Binder variants against an XRE-family HTH domain from Butyrivibrio

The target is a Butyrivibrio DNA-binding transcriptional regulator with an XRE-family HTH domain, possibly shown only in part.

Target sequence: MGFADELQKARKDKNISQEELAEMLGVSRQSVSKWERSEGYPEVETLIAIAKNLHLSLDSLMHDELAQISDFEELSTLDADIYGPKLKTVAIDTVVKACMGTSPTNFEWIAGFFPEINFNDEFARIGRTRIQDVEDAQKELLKAINV

Starting minibinder sequence: SAVREARDLIARMSAVKAKLQELLALYEAGQVTEQFRKELNEALMAYFGVYNEIARYIKDNPGESVKALRKEALRVLRQAHSILLNIVRRLKNQ

Predicted starting complex, target first:
């Protein structure tokens, strides 16, 4: 779901017309209509005002389906400076479990953000882990990356 | 050709990413000027333009012969998106 669809959904959920939204934002109704038809995009300050006035997170408002990372094995292709901070927000037990079912290249990329952690010691500590628990940890880690 | 089109889209989104990286660095240096805002809005418009062209390309070119190029286009798109969202979040929280 893209910006146009998110905007229209949020506006309709609050029962306000395109004209009422335009008045709230200080823009023309034509601008709102164009945005909802994917025929234009608001400037940054207006985008922020939309999020504030409609009580949306920017993540929700700027959600792009193509921007979502869905393959856990692709993490090692990501820019470390962009995604490293996001990865570091994840609980270490979740990171360790997620790494139990991944390729060596992907593991090395992930582990590089936790130099204080001995992953072999953590694997031994946690021990035998169900495939579903590994997959759930991977999904949780992907959610953090996609924020 | 499908290969040439993919390479053009990758190059154009890479340029958007590079501009967004530059703008993020300017933000971190406290250089949030009128020129910064103008360039950010231009980068935002460019991002969505190239995004739409990539979306169309993926729909029109599902075959295996360009699979690696489709993946690269998505990789660069995701990187640009993440930087853009980071900058906008910081401006919202200012």
């Amino acid at each position: 779901m893209g910006f146009a669809d998110e905007l229209q959904k949020a506006r309709k959920d609050k029962n306000i017309s395109q004209e009422e939204l335009a008045e709230m934002l200080g823009v023309s109704r034509q601008s709102v209509s164009k945005w909802e038809r994917s025929e234009g995009y608001p400037e940054v300050e207006t985008l922020i005002a939309i999020a504030k006035n409609l009580h949306l997170s920017l993540d929700s408002l700027m959600h792009d389906e193509l921007a979502q990372i869905s393959d856990f094995e692709e993490l090692s292709t990501l820019d470390a400076d962009i995604y490293g901070p996001k990865l570091k927000t994840v609980a270490i037990d979740t990171v360790v479990k997620a790494c139990m079912g991944t390729s060596p290249t992907n593991f090395e990329w992930i582990a590089g953000f936790f130099p204080e952690i001995n992953f072999n010691d953590e694997f031994a500590r946690i021990g035998r882990t169900r495939i579903q628990d590994v997959e759930d940890a991977q999904k949780e880690l992907l959610k953090a990356i996609n924020v | 050709s499908a290969v040439r089109e993919a390479r053009d889209l990758i190059a154009r989104m890479s340029a958007v990413k590079a501009k967004l990286q530059e703008l993020l660095a300017l933000y971190e240096a406290g250089q949030v000027t009128e020129q910064f805002r103008k360039e950010l809005n231009e980068a935002l418009m460019a991002y969505f333009g190239v995004y739409n062209e990539i979306a169309r390309y993926i729909k029109d070119n599902p075959g295996e012969s360009v699979k690696a190029l489709r993946k690269e286009a998505l990789r660069v798109l995701r990187q640009a998106h993440s930087i853009l969202l980071n900058i906008v979040r910081r401006l919202k929280n200012q």

All structures and binding changes here are computed predictions, not lab measurements.

The first step is Asn41Lys/Ser82Glu, which I'd call a heavy loser for predicted binding. In the starting design, binder Asn41 lies against target Glu43 and hydrogen bonds to the backbone of target Val44, while binder Ser82 touches target Tyr83 and hydrogen bonds to target Lys86. The variant cannot be placed reliably, so there are no new contacts to read. Lysine may be too long to keep that backbone bond, but either edit could be responsible.

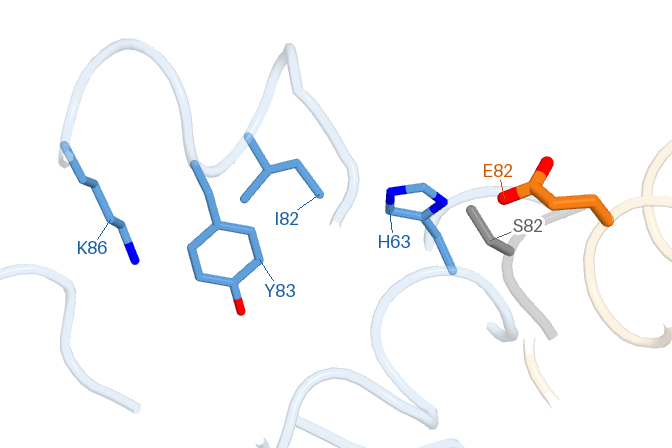
Ser82Glu is shown with the old side chain gray, the new one orange, and target His63, Ile82, Tyr83 and Lys86 blue. Dashes in these pictures mark polar contacts in a single prediction; the text counts only contacts that most of the models share.

With Arg78Ile/His81Glu, again made on the start, predicted binding appears unaffected. Binder Ile78 still touches target Ala67 and Ile69, but lacks the arginine's hydrogen bonds and its salt bridge to target Glu74. Binder Glu81 hydrogen bonds to target His63, where the histidine bonded to the backbone of target Met62. New hydrogen bonds elsewhere may offset the losses. A tie is not carried forward, so the start stays.

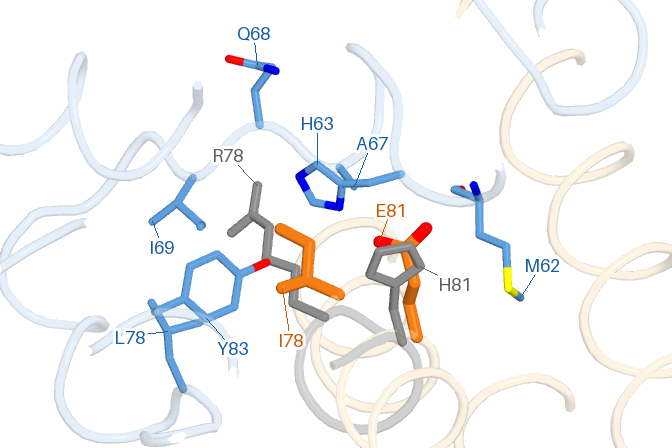
Arg78Ile/His81Glu is shown with target Met62, His63, Ala67 and Ile69.

Next comes Asn41Tyr/Leu44Val, and computed binding deteriorates sharply versus the start. Binder Leu44 originally rests on target Tyr41, close to the backbone bond made by binder Asn41. No trustworthy arrangement of the complex emerges. Both large losses involve replacing Asn41, so I suspect its short amide matters, although it is never changed alone.

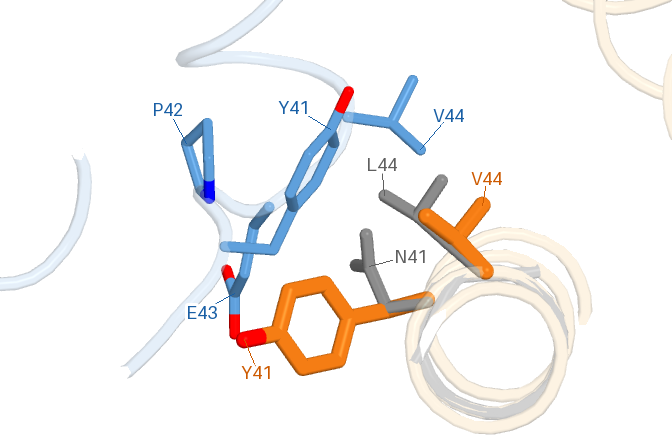
Asn41Tyr/Leu44Val is laid onto the earlier design's pose, beside target Tyr41, Pro42, Glu43 and Val44.

I'd call Arg75Thr/Lys92Trp neutral for predicted binding. Binder position 75 trades contact with target Thr77 for a hydrogen bond to target Glu74. Binder Trp92 covers the same target residues as the lysine did, Ile48, Ala51, Lys52 and Leu58, so the larger side chain finds no new partner.

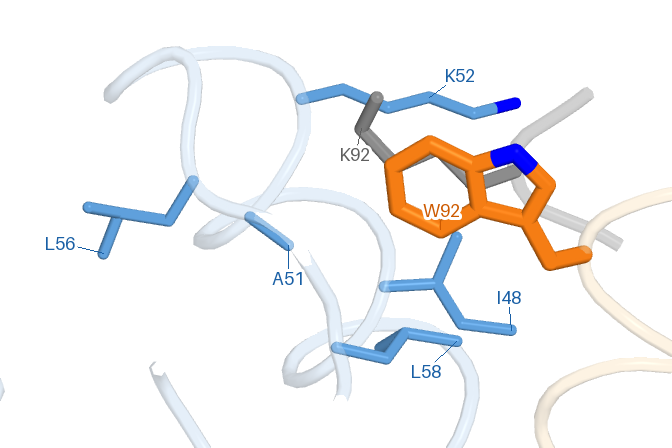
Lys92Trp is shown with target Ile48, Ala51, Lys52 and Leu58.

In the presence of Arg78Ile/Gln79Lys, modelled binding looks about the same. The arginine's network at binder position 78 shrinks to contact with target Ala67. Binder Lys79 only grazes target Thr77, whereas the glutamine lay against target Asp79 and Ile82. Taken with the earlier Arg78Ile step, this suggests that a residue can look well connected and still be replaceable.

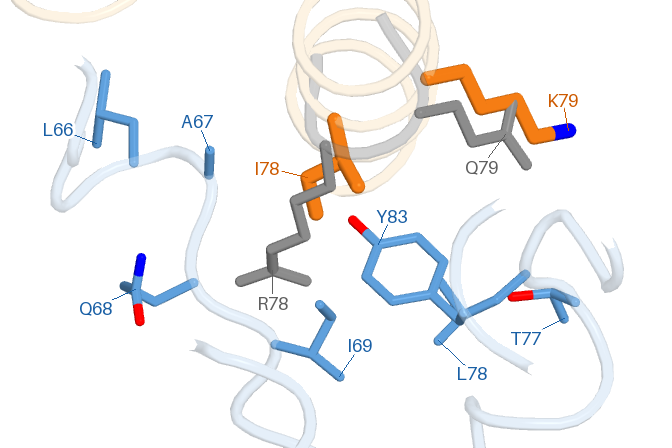
Arg78Ile/Gln79Lys is shown with target Ala67, Ile69, Thr77 and Tyr83.

For Phe48Met/Tyr51Arg, predicted binding improves over the start. Both sit on the binder's second helix, where Met48 keeps the phenylalanine's contact with target Tyr41. Binder Arg51 lies along target Asp64 and Leu66 as the tyrosine did, and adds salt bridges to target Asp64 and Glu65. A positive charge facing this acidic patch is the likeliest explanation, though the pair does not isolate it. Both edits go into the best design so far.

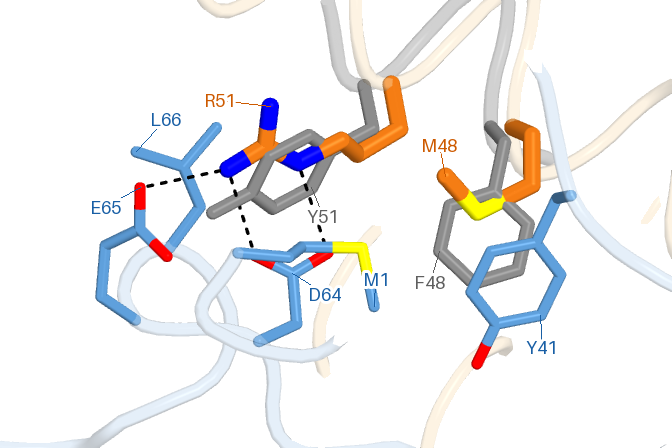
Phe48Met/Tyr51Arg is shown with target Tyr41, Asp64, Glu65 and Leu66.

On that new background, I'd rate Arg37Lys/Lys92Leu a draw for computed binding. Binder Arg37 formed a salt bridge with target Glu45, which the lysine scarcely reaches. Binder Leu92 keeps target Ile48, Lys52 and Leu58 but misses Ala51. Apparently neither that salt bridge nor a charge at position 92 is essential.

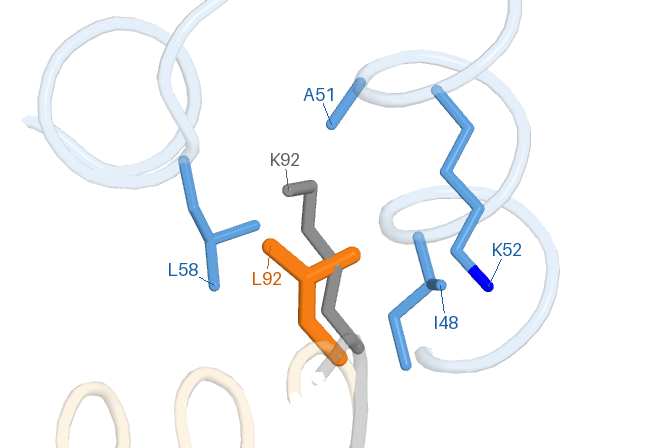
Lys92Leu is shown with target Ile48, Ala51, Lys52 and Leu58.

With Met48Phe/Ser82Trp, predicted binding appears unchanged. Binder Phe48 reaches target Phe3 as well as Tyr41. Binder Ser82 was only brushing the target, while Trp82 hydrogen bonds to target Tyr83 and leans on target Lys86, Asn146 and Val147. Losses elsewhere, including the bond from binder Tyr47 to target Asp64, may cancel any benefit.

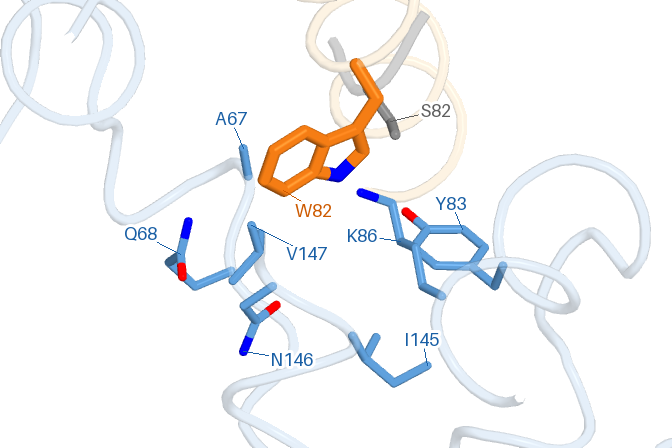
Ser82Trp is shown with target Tyr83, Lys86, Asn146 and Val147.

The next step is Lys17Glu/Leu40Arg, and modelled binding holds steady versus the best design so far. Binder Lys17, on the first helix, had no lasting contact, and glutamate there puts a negative charge near target Asp79. Binder Arg40 keeps the leucine's contact with target Val44 and adds a salt bridge to target Glu45. Repulsion and attraction may balance, or both may be minor.

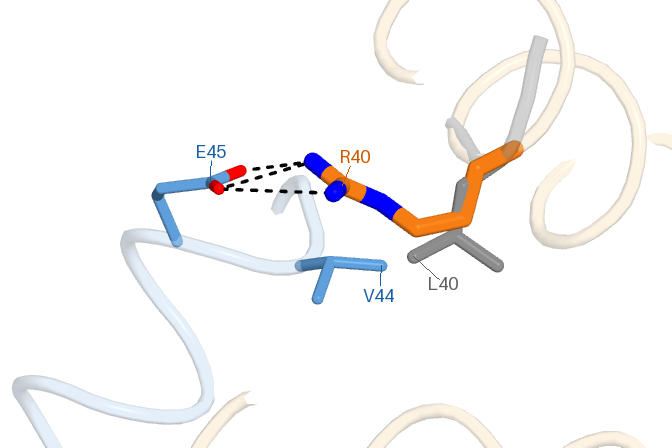
Leu40Arg is shown with target Val44 and Glu45.

I'd call Met45Gln/Lys92Phe neutral for expected binding. Binder position 45 exchanges packing against target Glu43 for a hydrogen bond to the backbone of target Tyr41. Binder Phe92 keeps most of the lysine's patch and bonds through its backbone to target Lys52, while binder Leu85 loses touch with target Leu58.

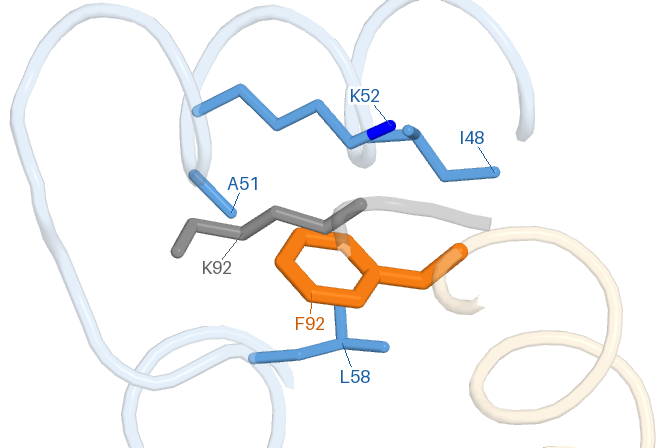
Lys92Phe is shown with target Ile48, Ala51, Lys52 and Leu58.

In the presence of Met48Val/Val88Ile, computed binding appears unaffected. The smaller binder Val48 still reaches target Tyr41. Binder Ile88 occupies the same hydrophobic pocket as the valine, formed by target Val44, Ile48, Leu58 and Met62. A tie like this could mean two harmless edits or two opposing effects.

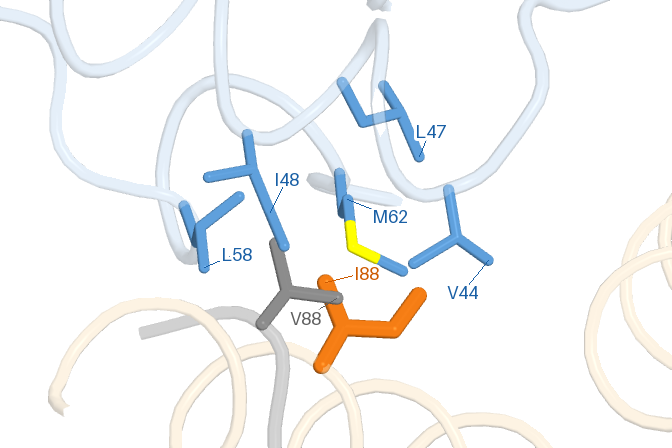
Val88Ile is shown with target Val44, Ile48, Leu58 and Met62.

For Met48Phe/His81Arg, predicted binding stays level with the best design so far. Binder Phe48 extends beyond target Tyr41 to Phe3 and Met62, although binder Leu44 loses its own contact with that tyrosine. Binder Arg81 reproduces the histidine's hydrogen bond to the backbone of target Met62 and its contact with target Ala67, so another donor seems able to serve here.

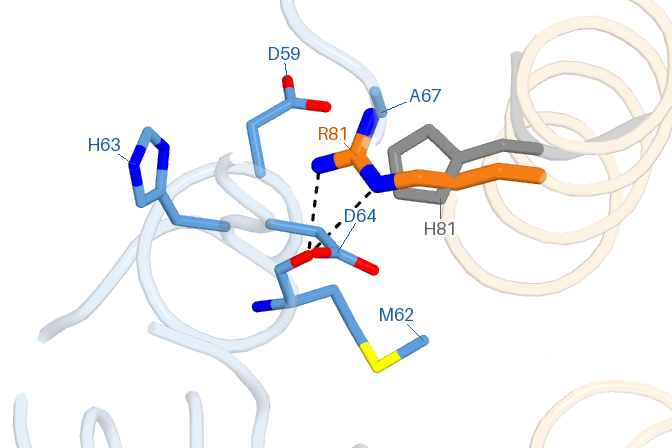
His81Arg is shown with target Met62, His63, Asp64 and Ala67.

I'd put Gln79His/Leu85Trp down as neutral for modelled binding. Binder Gln79 rested on target Ile82, and the histidine makes only glancing contact. Binder Trp85 meets target Leu58, Asp59 and Met62 just as the leucine did, but binder Arg89 loses its salt bridge to that aspartate. Extra bulk seems tolerated without any evident reward.

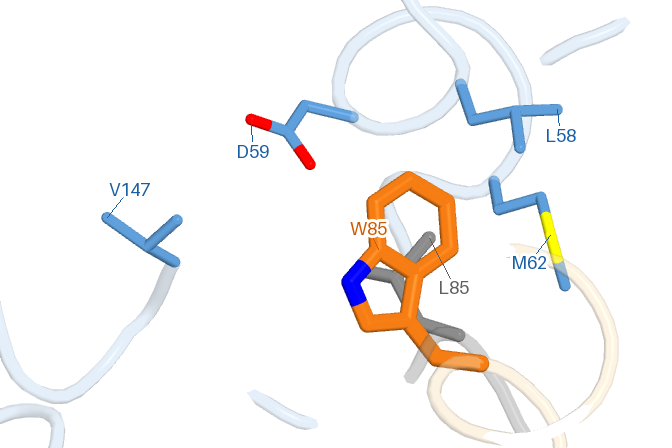
Leu85Trp is shown with target Leu58, Asp59, Met62 and Val147.

With Met48Tyr/Arg89Val, predicted binding looks much as before. Binder Tyr48 takes over the methionine's contact with target Tyr41. Binder Val89 gives up the salt bridge to target Asp59 and settles against target Leu58, so hydrophobic contact may be standing in for the charge pair.

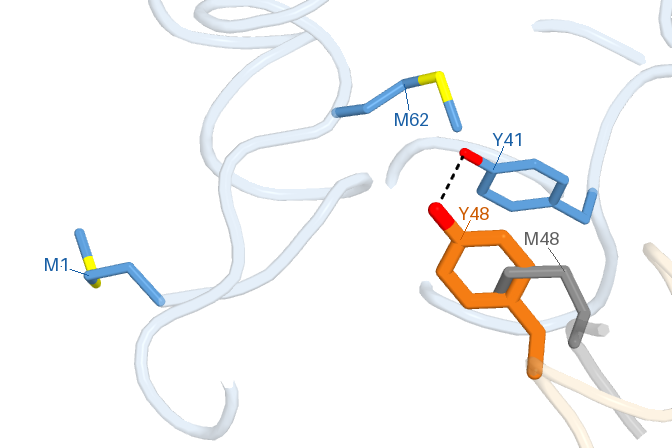
Met48Tyr is shown with target Met1, Tyr41 and Met62.

Then comes Met45Phe/Arg75Gln, and computed binding holds steady. Binder Phe45 spreads across the target loop of Tyr41, Pro42 and Glu43, where methionine met only the glutamate. Binder Gln75 sits against target Thr77, which the arginine merely skimmed. The contacts do not explain why this fuller packing brings no gain.

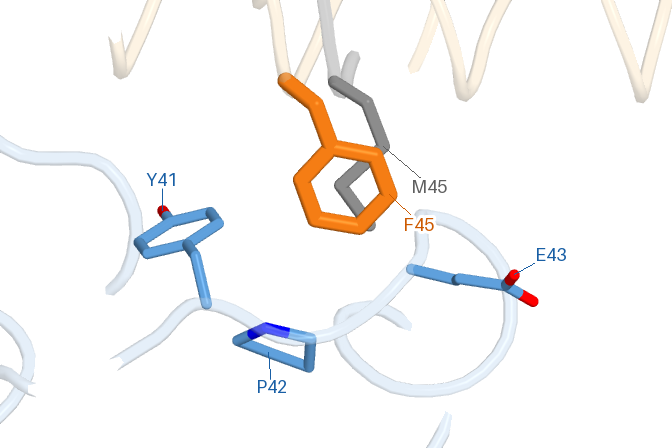
Met45Phe is shown with target Tyr41, Pro42 and Glu43.

I'd call Glu28Lys/Met48Val a winner for predicted binding. Binder position 28, on the first helix, has no stable target contact before or after. Binder Val48 keeps target Tyr41 and picks up target Met1, which binder Arg51 now touches too. The compact valine might let the surfaces settle together, or the charge reversal might suit an acidic target at a distance. Neither is tested alone, and both are carried forward.

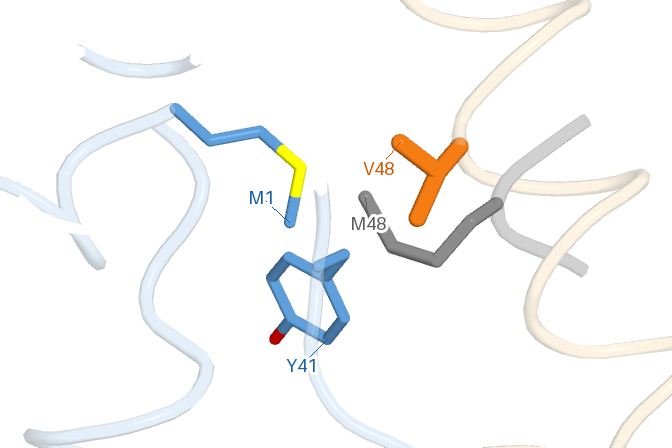
Met48Val is shown with target Met1 and Tyr41.

In the presence of Arg89Lys/Lys92Tyr, modelled binding appears enhanced. Near the end of the binder's third helix, Lys89 retains the salt bridge to target Asp59 and contact with target Leu58, but lets go of target Ile82. Binder Tyr92 covers target Ile48, Ala51, Lys52 and Leu58, as the lysine did. An uncharged ring may suit this largely nonpolar patch, yet tryptophan, leucine and phenylalanine only tied in other pairings, so the contacts leave the cause open. This pair joins the best design so far.

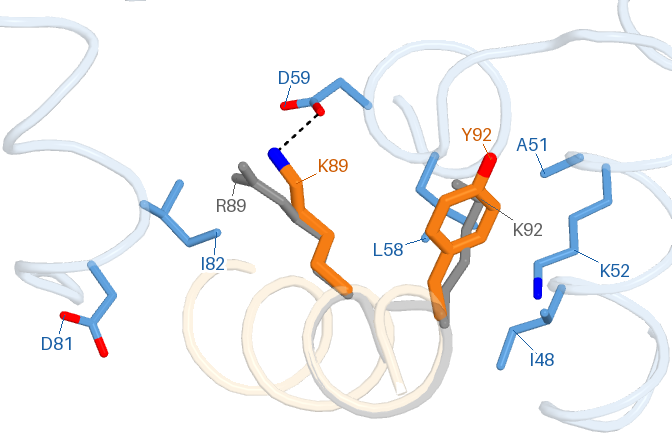
Arg89Lys/Lys92Tyr is shown with target Ile48, Ala51, Lys52, Leu58 and Asp59.

For Arg75Asn/Val88Ile, predicted binding deteriorates versus the best design so far. Binder position 75 shifts from a faint contact with target Glu74 to one with target Thr77, and binder Gln79 loses its hydrogen bond to that threonine. Binder Ile88 has the same pocket partners as valine. If its extra carbon crowds the pocket, that could also explain why Met48Val only tied when paired with it, but Asn75 may share the blame. Neither edit is kept.

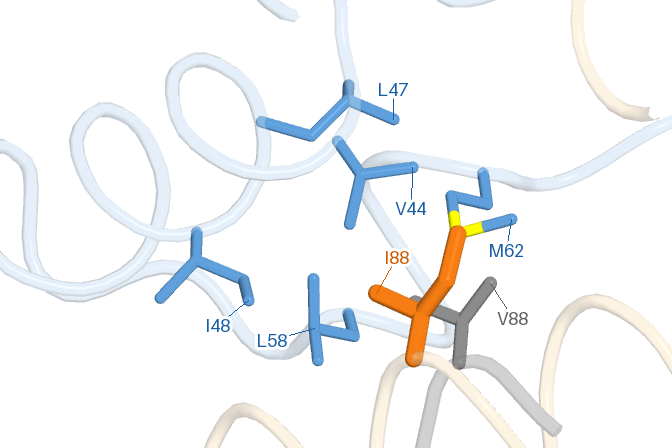
Val88Ile is shown with target Val44, Leu47, Ile48, Leu58 and Met62.

The best design overall is the start with Glu28Lys/Phe48Val/Tyr51Arg/Arg89Lys/Lys92Tyr. Its predicted binding is far better than the start's, and its interface is modelled with confidence.

Final sequence: SAVREARDLIARMSAVKAKLQELLALYKAGQVTEQFRKELNEALMAYVGVRNEIARYIKDNPGESVKALRKEALRVLRQAHSILLNIVKRLYNQ

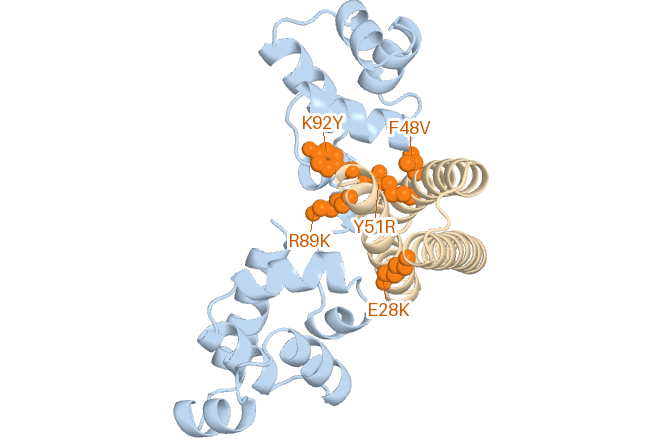
The final complex is shown with the target pale blue, the binder pale orange, and side chains that differ from the start as orange spheres.

The predictions favor a binder whose second and third helices cover the target's hydrophobic surface around Val44, Ile48, Leu58 and Met62. Binder Leu40, Leu44, Leu84, Leu85 and Val88 do that job, with Tyr92 extending the cover toward target Ala51 and Lys52. Binder position 48 accepts several largely hydrophobic side chains against target Tyr41, and the best combination has a small valine there.

Around that core, they favor positive side chains facing the target's acids: binder Arg51 at target Asp64 and Glu65 and, apparently less critically, binder Lys89 at target Asp59 and binder Arg37 at target Glu45. Binder Asn41 and His81 supply hydrogen bonds to the target backbone, with the short amide at 41 looking much harder to replace.

Going by these predictions, I'd avoid long or bulky residues at binder position 41 and be wary of enlarging Val88, remembering that both cautions rest on paired edits. Nor do they favor bulk simply for added contact, since variants with large aromatics at binder positions 45, 82 and 85 do no better than tie.